Minibinder design against the chaperone modulator CbpM

The starting design is a 76-residue minibinder that lays two helices against the chaperone modulator CbpM from Pseudomonadota. The structures and binding effects described here are all computed, not measured.

Target sequence: MNESIDEPHAYRAEAHYEVTIEHVCLACGTDEQTIEVLVHEGVLDVAGHRPQDWRFDAAALARARRAVRLMRELHVNAAGVALALDLMDE

Starting design: MSEEGETPEERKERIRRNLEMQFRNLDILYQIANRFIKRAEERGDEALVERLARRREAVRRQIKVILLALIRVAEQ

On the binder's first helix, M21, Q22, N25 and L26 meet the target's L74 to V76, while L29, I32, A33 and F36 follow the target helix from G80 through L83 and L87 toward E90. The second helix runs back, placing binder L48 by target E90, binder R51 and R55 by target D86, and binder Q62 by target N77. Each round makes substitutions in the baseline, the best design so far.

In round 1, I32L with A33G appears in the model to leave the binder worse at binding. On the first helix, I32 and A33 rest on target L87 and L83, whereas L32 and G33 only graze L87. Binder N25 and L52 also lose packing. Glycine removes a methyl group and favors helices less than alanine, which may loosen this hydrophobic patch.

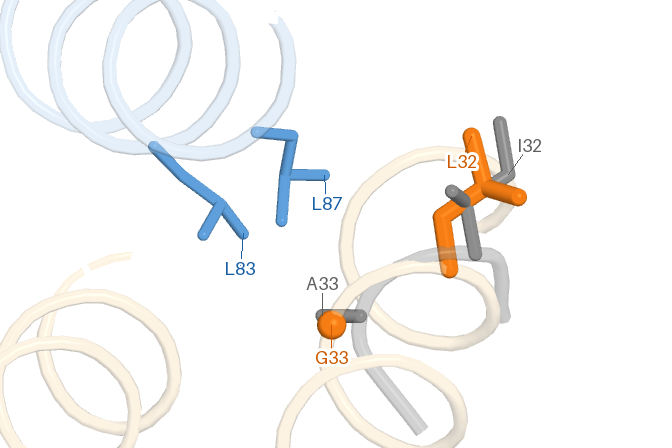
A33G and I32L near target L83 and L87, with old side chains gray, new ones orange and target residues blue. The close-ups each come from a single predicted structure, whose polar contacts are dashed; a bond that most other predictions lack is treated as absent in the text.

For round 2's M21L and Q62E, we'd expect stronger binding than the baseline's. Leucine keeps the first helix's contact with target H75, and glutamate keeps the second helix's hydrogen bond and packing with target N77. Charged glutamate may accept that bond more strongly, but the unchanged contacts don't explain the gain. Both substitutions enter the baseline.

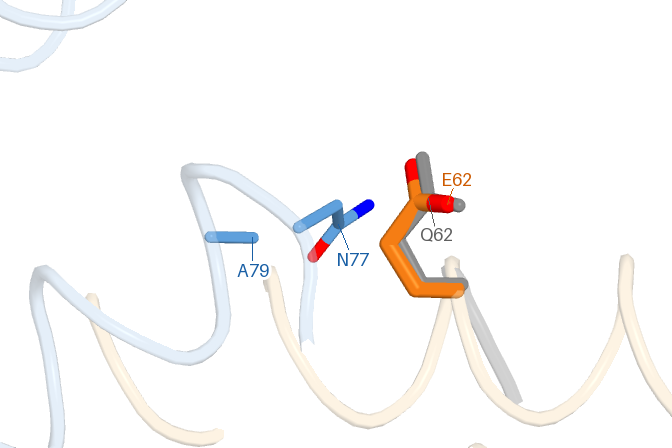
Q62E beside target N77 and A79.

Round 3, R43H with R55F, probably brings a large loss in affinity. Binder R43 forms a salt bridge with target E90. Binder R55 bridges to target E41 and D86, hydrogen-bonds to the E41 backbone and lies against A82 and L83. The variant has no reliable pose, plausibly because two positive charges disappear opposite acidic residues.

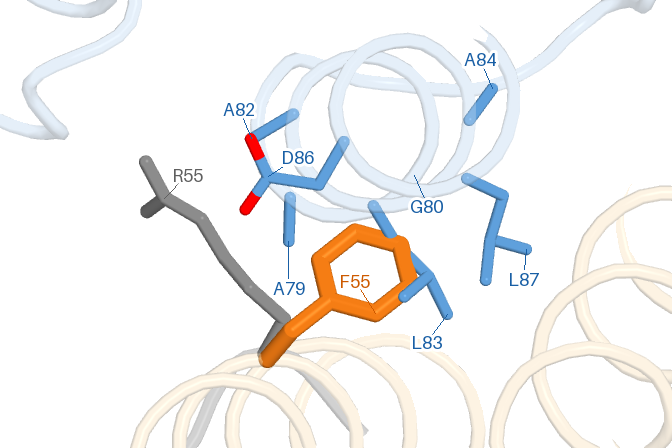
R55F overlaid on the earlier pose, near target A82, L83 and D86.

Relative to the baseline, round 4's L26R and L48I make a much poorer predicted binder. The two leucines touch target V76 and E90 respectively, and the model cannot place the variant with confidence. Isoleucine is a modest change, so the likelier cause is a charge at position 26, facing a nonpolar valine.

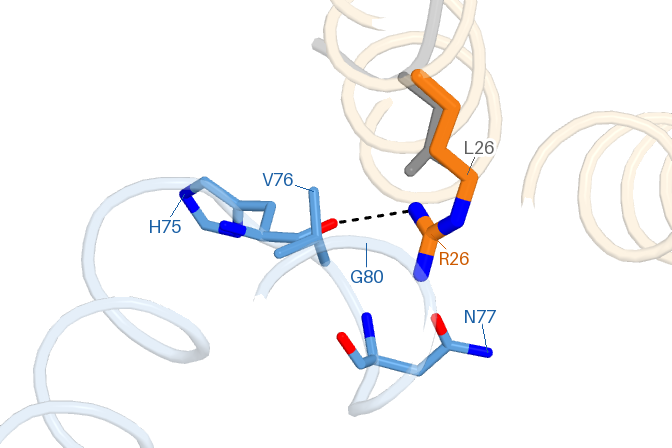
L26R near target H75, V76, N77 and G80.

If round 5's Q22Y and A33M were made, binding would probably be severely compromised. Binder Q22 lies against target H75 and A33 against target L83. Both replacements are bulkier and may crowd the first helix off the target, though with no dependable pose this remains a guess.

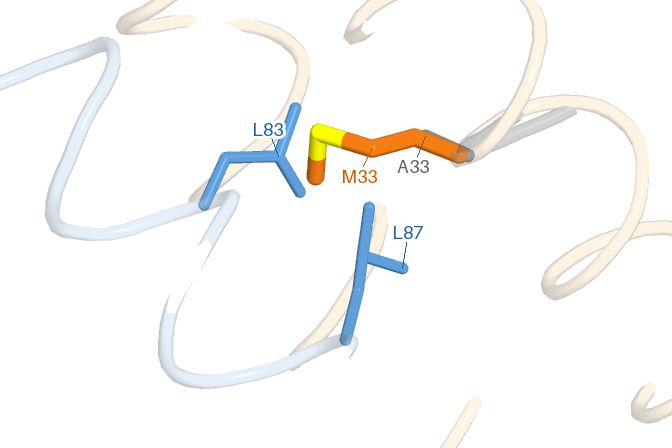
A33M overlaid on the earlier pose, with target L83 and L87.

With F36Y and R55Q in round 6, the modelled interaction is badly undermined. Tyrosine adds a hydroxyl to the ring that covers target L87 and E90, and glutamine, though able to hydrogen-bond, cannot reproduce R55's salt bridges. Either could explain why no clear binding arrangement emerges.

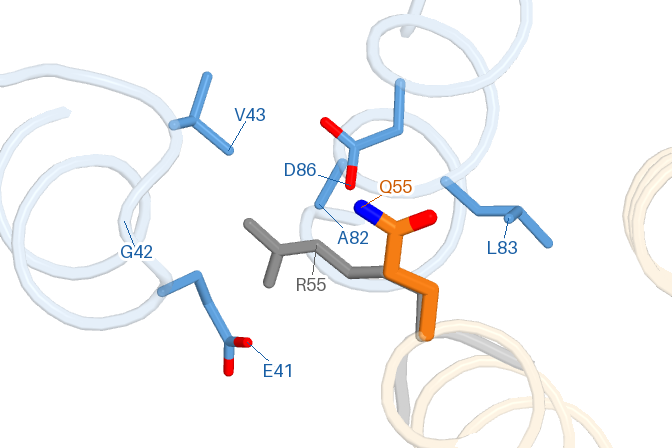
R55Q overlaid on the earlier pose, near target E41, A82, L83 and D86.

In round 7, Y30V with L52H appears to leave the binder far worse at binding in the model. Binder Y30 only brushes target L83, and L52 lightly touches target L83, D86 and L87. Such faint contacts hardly explain why the pose becomes uncertain; these residues may also help hold the binder's helices together.

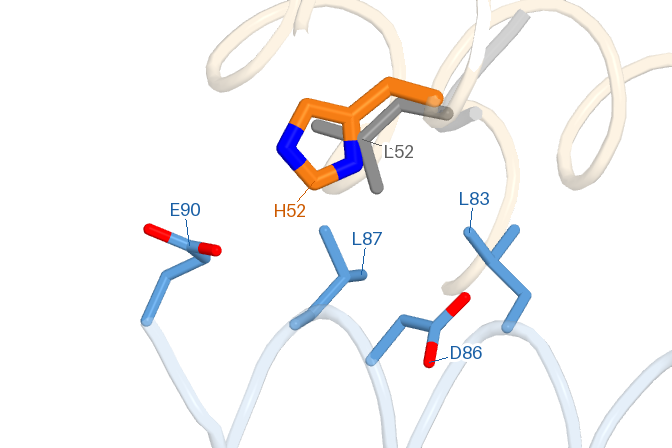
L52H overlaid on the earlier pose, with target L83, D86, L87 and E90.

For round 8's R51L and L52E, we'd expect much weaker binding than the baseline's. On the second helix, leucine cannot make R51's salt bridge to target D86, and glutamate brings a negative charge near that aspartate and the target's leucines. No trustworthy pose results, consistent with a charge mismatch.

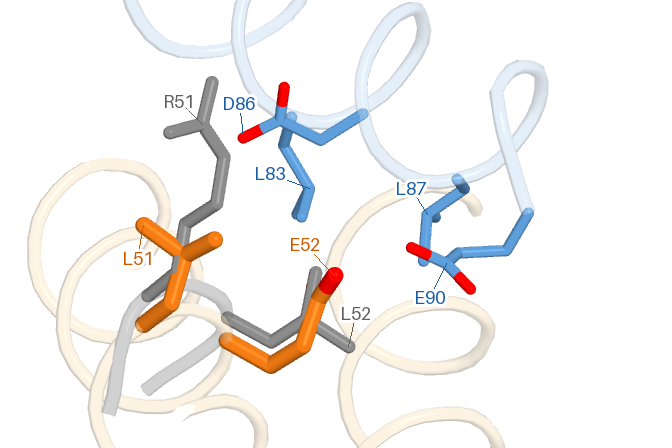
R51L and L52E overlaid on the earlier pose, with target L83, D86, L87 and E90.

Round 9, I32V with R51H, probably means a loss in affinity. The smaller valine still meets target L87. Histidine still touches target D86, but a hydrogen bond replaces the salt bridge. Reduced hydrophobic cover and the missing charge could each contribute.

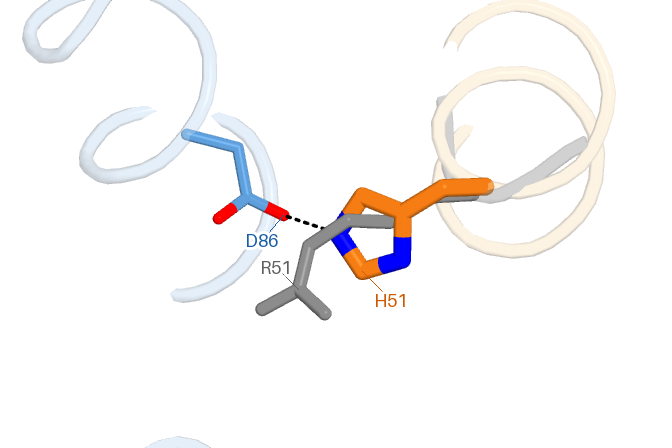
R51H beside target D86.

Relative to the baseline, round 10's N25V and E62L make a far poorer predicted binder. Binder N25 hydrogen-bonds to the backbone of target L74, and E62 to target N77. Nonpolar side chains can make neither bond, which may be why the model finds no convincing placement.

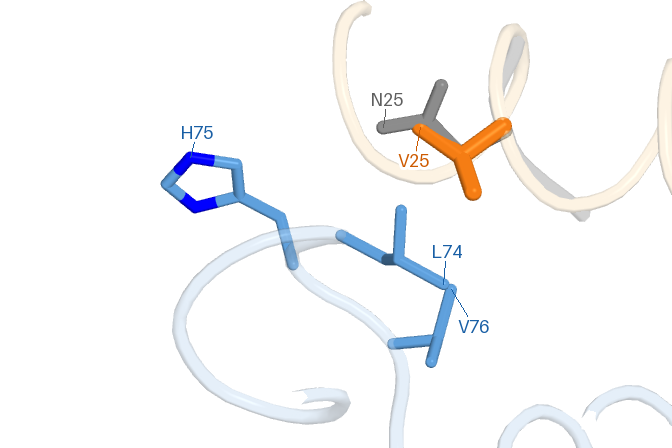
N25V near target L74, H75 and V76.

If round 11's L21Q and R55K were made, binding would probably suffer greatly. Glutamine puts a polar group where leucine meets target H75. Lysine keeps R55's charge but lacks the broad guanidinium group suited to engaging target E41 and D86 together. The pose is unresolved, so charge alone may not suffice, although L21Q could also be responsible.

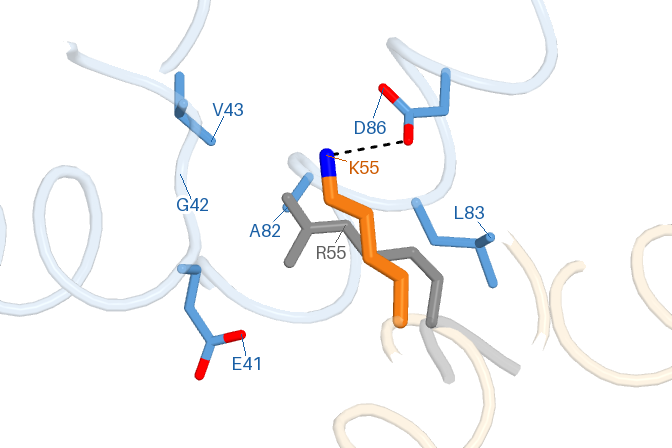
R55K near target E41, A82, L83 and D86.

With L29K and A33V in round 12, the predicted interaction is seriously weakened. Binder L29 sits over the small target residues G80 and A84, where lysine would probably bury an unpaired charge. Valine adds branched bulk where A33 meets target L83. The variant cannot be positioned reliably.

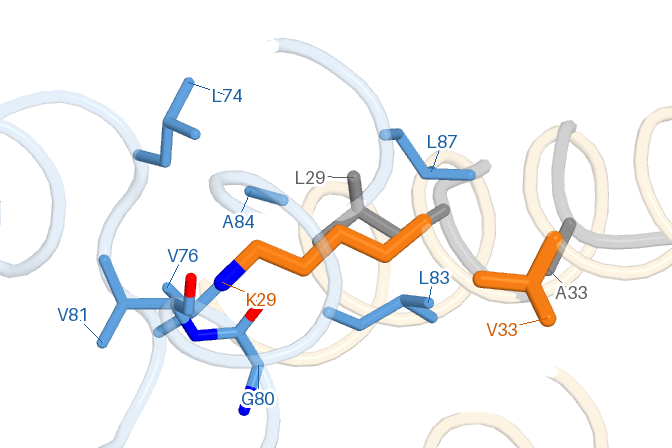
L29K and A33V overlaid on the earlier pose, near target G80, L83, A84 and L87.

In round 13, Q22S with L48V appears in the model to leave the binder far better at binding. Serine keeps the contact with target H75 and adds a hydrogen bond to its backbone. Valine still touches target E90, while binder R51 gives up packing on target D86 and now forms salt bridges to both D86 and E90. A short hydroxyl side chain may suit the target loop, and the smaller valine may give R51 room, but the effects can't be separated. Both substitutions are carried forward.

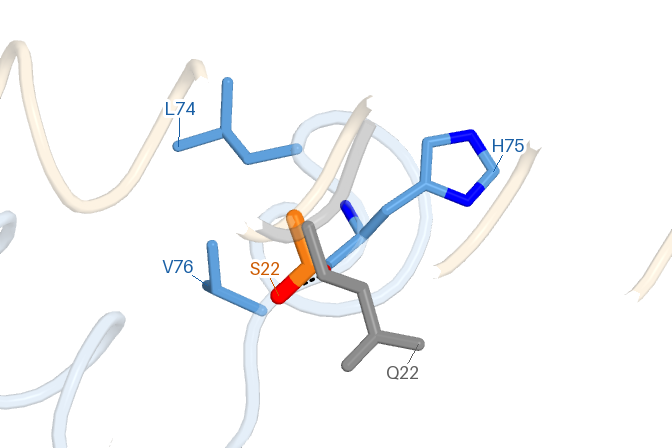
Q22S beside target L74, H75 and V76.

For round 14's L21W and R51K, we'd expect weaker binding than the new baseline's. Tryptophan meets target H75 as leucine does. Lysine keeps the salt bridge to target E90 but merely rests against D86, suggesting that arginine spans the two acids better.

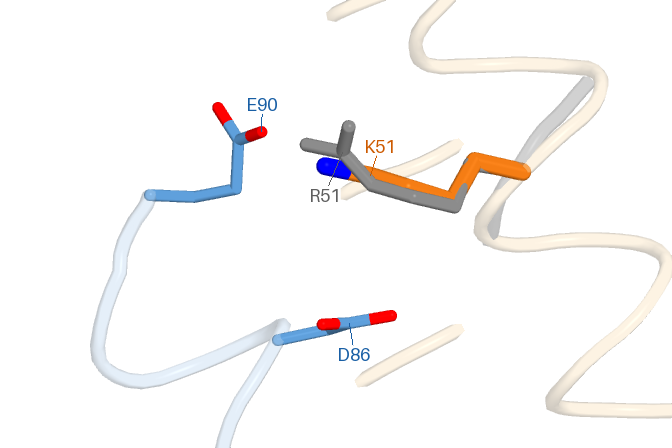
R51K with target D86 and E90.

Round 15, S22M with R55W, probably costs a great deal of affinity. Methionine lacks the hydroxyl that bonds to the target H75 backbone, and bulky, neutral tryptophan cannot replace R55's salt bridge to target D86. Both losses may contribute to the absence of a credible pose.

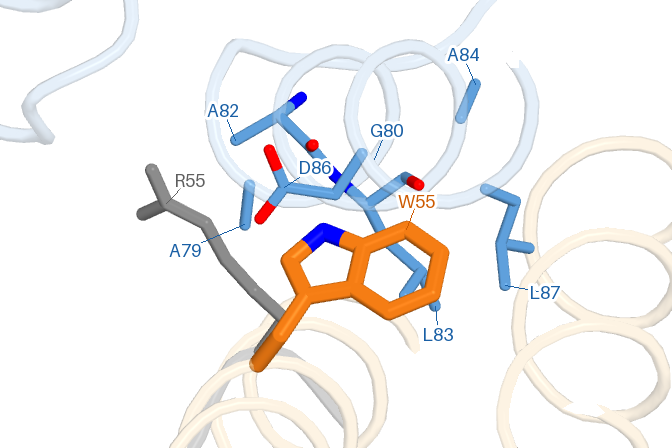
R55W overlaid on the earlier pose, near target A82, L83 and D86.

Relative to the baseline, round 16's N18T and V48Y make a poorer predicted binder. On the first helix, threonine firms up a glancing contact with target H75. Tyrosine still touches target E90, but binder R51 loses its salt bridge there, perhaps because the ring gets in its way.

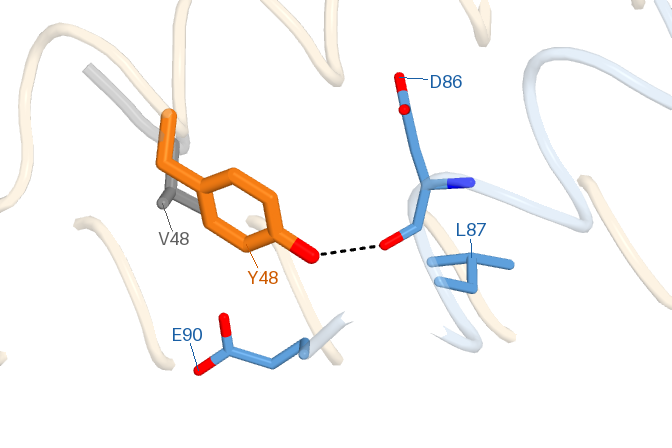
V48Y near target D86, L87 and E90.

If round 17's F36H and V48K were made, binding would probably be compromised. Both keep their packing, and histidine adds a hydrogen bond and lysine a salt bridge to target E90. However, binder R43 and R51 lose their bridges to E90, and L52 loses its packing on target L87. The new partners seem to displace existing ones.

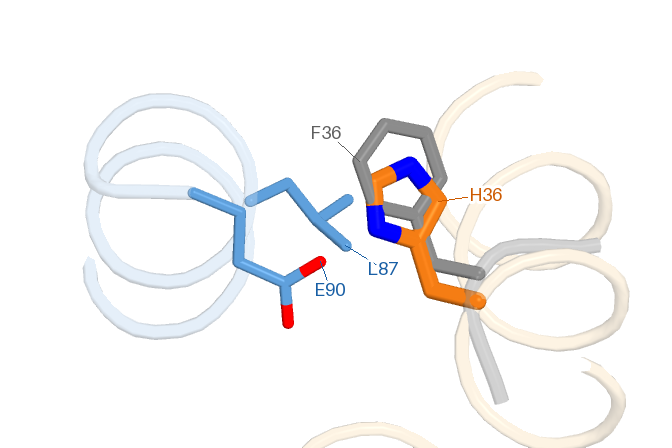
F36H with target L87 and E90.

With R51A and R56M in round 18, the modelled interaction is greatly undermined. Binder R51 bridges target D86 and E90, while R56 only grazes target L83; neither replacement holds a lasting contact. Packing on target L87 is gained by binder A33 and lost by L52. The missing salt bridges are the likeliest cause.

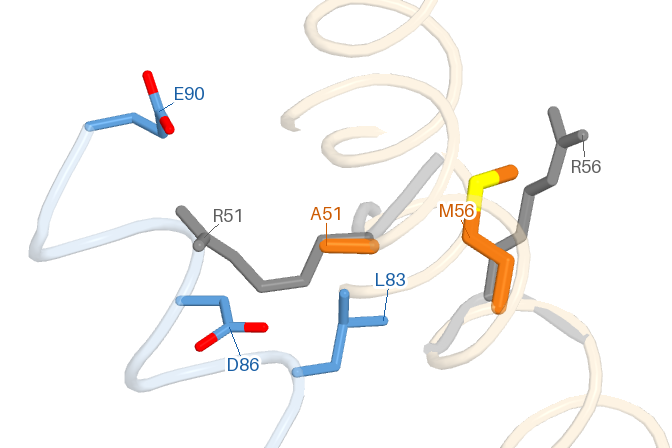
R51A and R56M with target L83, D86 and E90.

In round 19, R51Y with A58Q appears to leave the binder much worse at binding in the model. Tyrosine offers no positive charge to target D86 and E90, and glutamine enlarges a second-helix residue that just reaches target A79. The pose becomes unreliable, possibly through lost salt bridges, crowding or both.

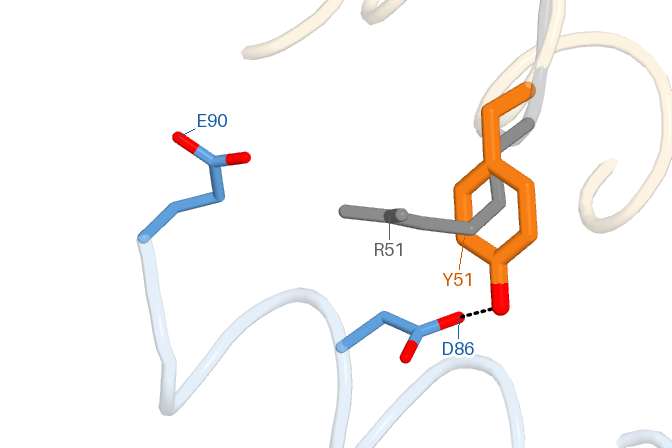
R51Y overlaid on the earlier pose, with target D86 and E90.

The best design overall comes from round 13 and carries M21L, Q22S, L48V and Q62E. It is predicted to bind far better than the starting design, with a confidently modelled interface.

Final design: MSEEGETPEERKERIRRNLELSFRNLDILYQIANRFIKRAEERGDEAVVERLARRREAVRREIKVILLALIRVAEQ

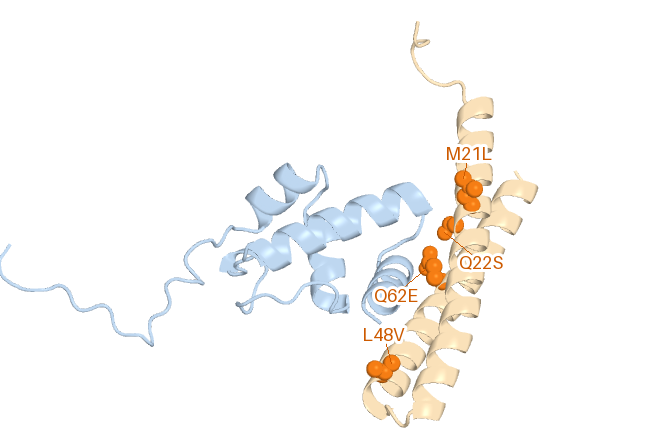
The final complex, with the target pale blue, the binder pale orange and side chains that differ from the start as orange spheres.

The predictions favor a hydrophobic center with polar anchors around it, though paired substitutions leave each position's role an inference. Binder L26, L29, I32, A33, F36, L52 and V59 cover target V76, G80, L83, A84 and L87, with alanine apparently the preferred size at 33. At the target's L74 to N77, the predictions favor leucine at binder position 21 and hydrogen-bonding side chains at 22, 25 and 62: serine, asparagine and glutamate.

Opposite target E41, D86 and E90, the favored residues are arginines at binder positions 43, 51 and 55, with a compact valine at 48. Every variant replacing R51 or R55 is predicted to bind less well, even with lysine. The modelled results also argue against charges in the hydrophobic center, bulk at 22 or 33, and new partners for target E90 that displace the arginines already there.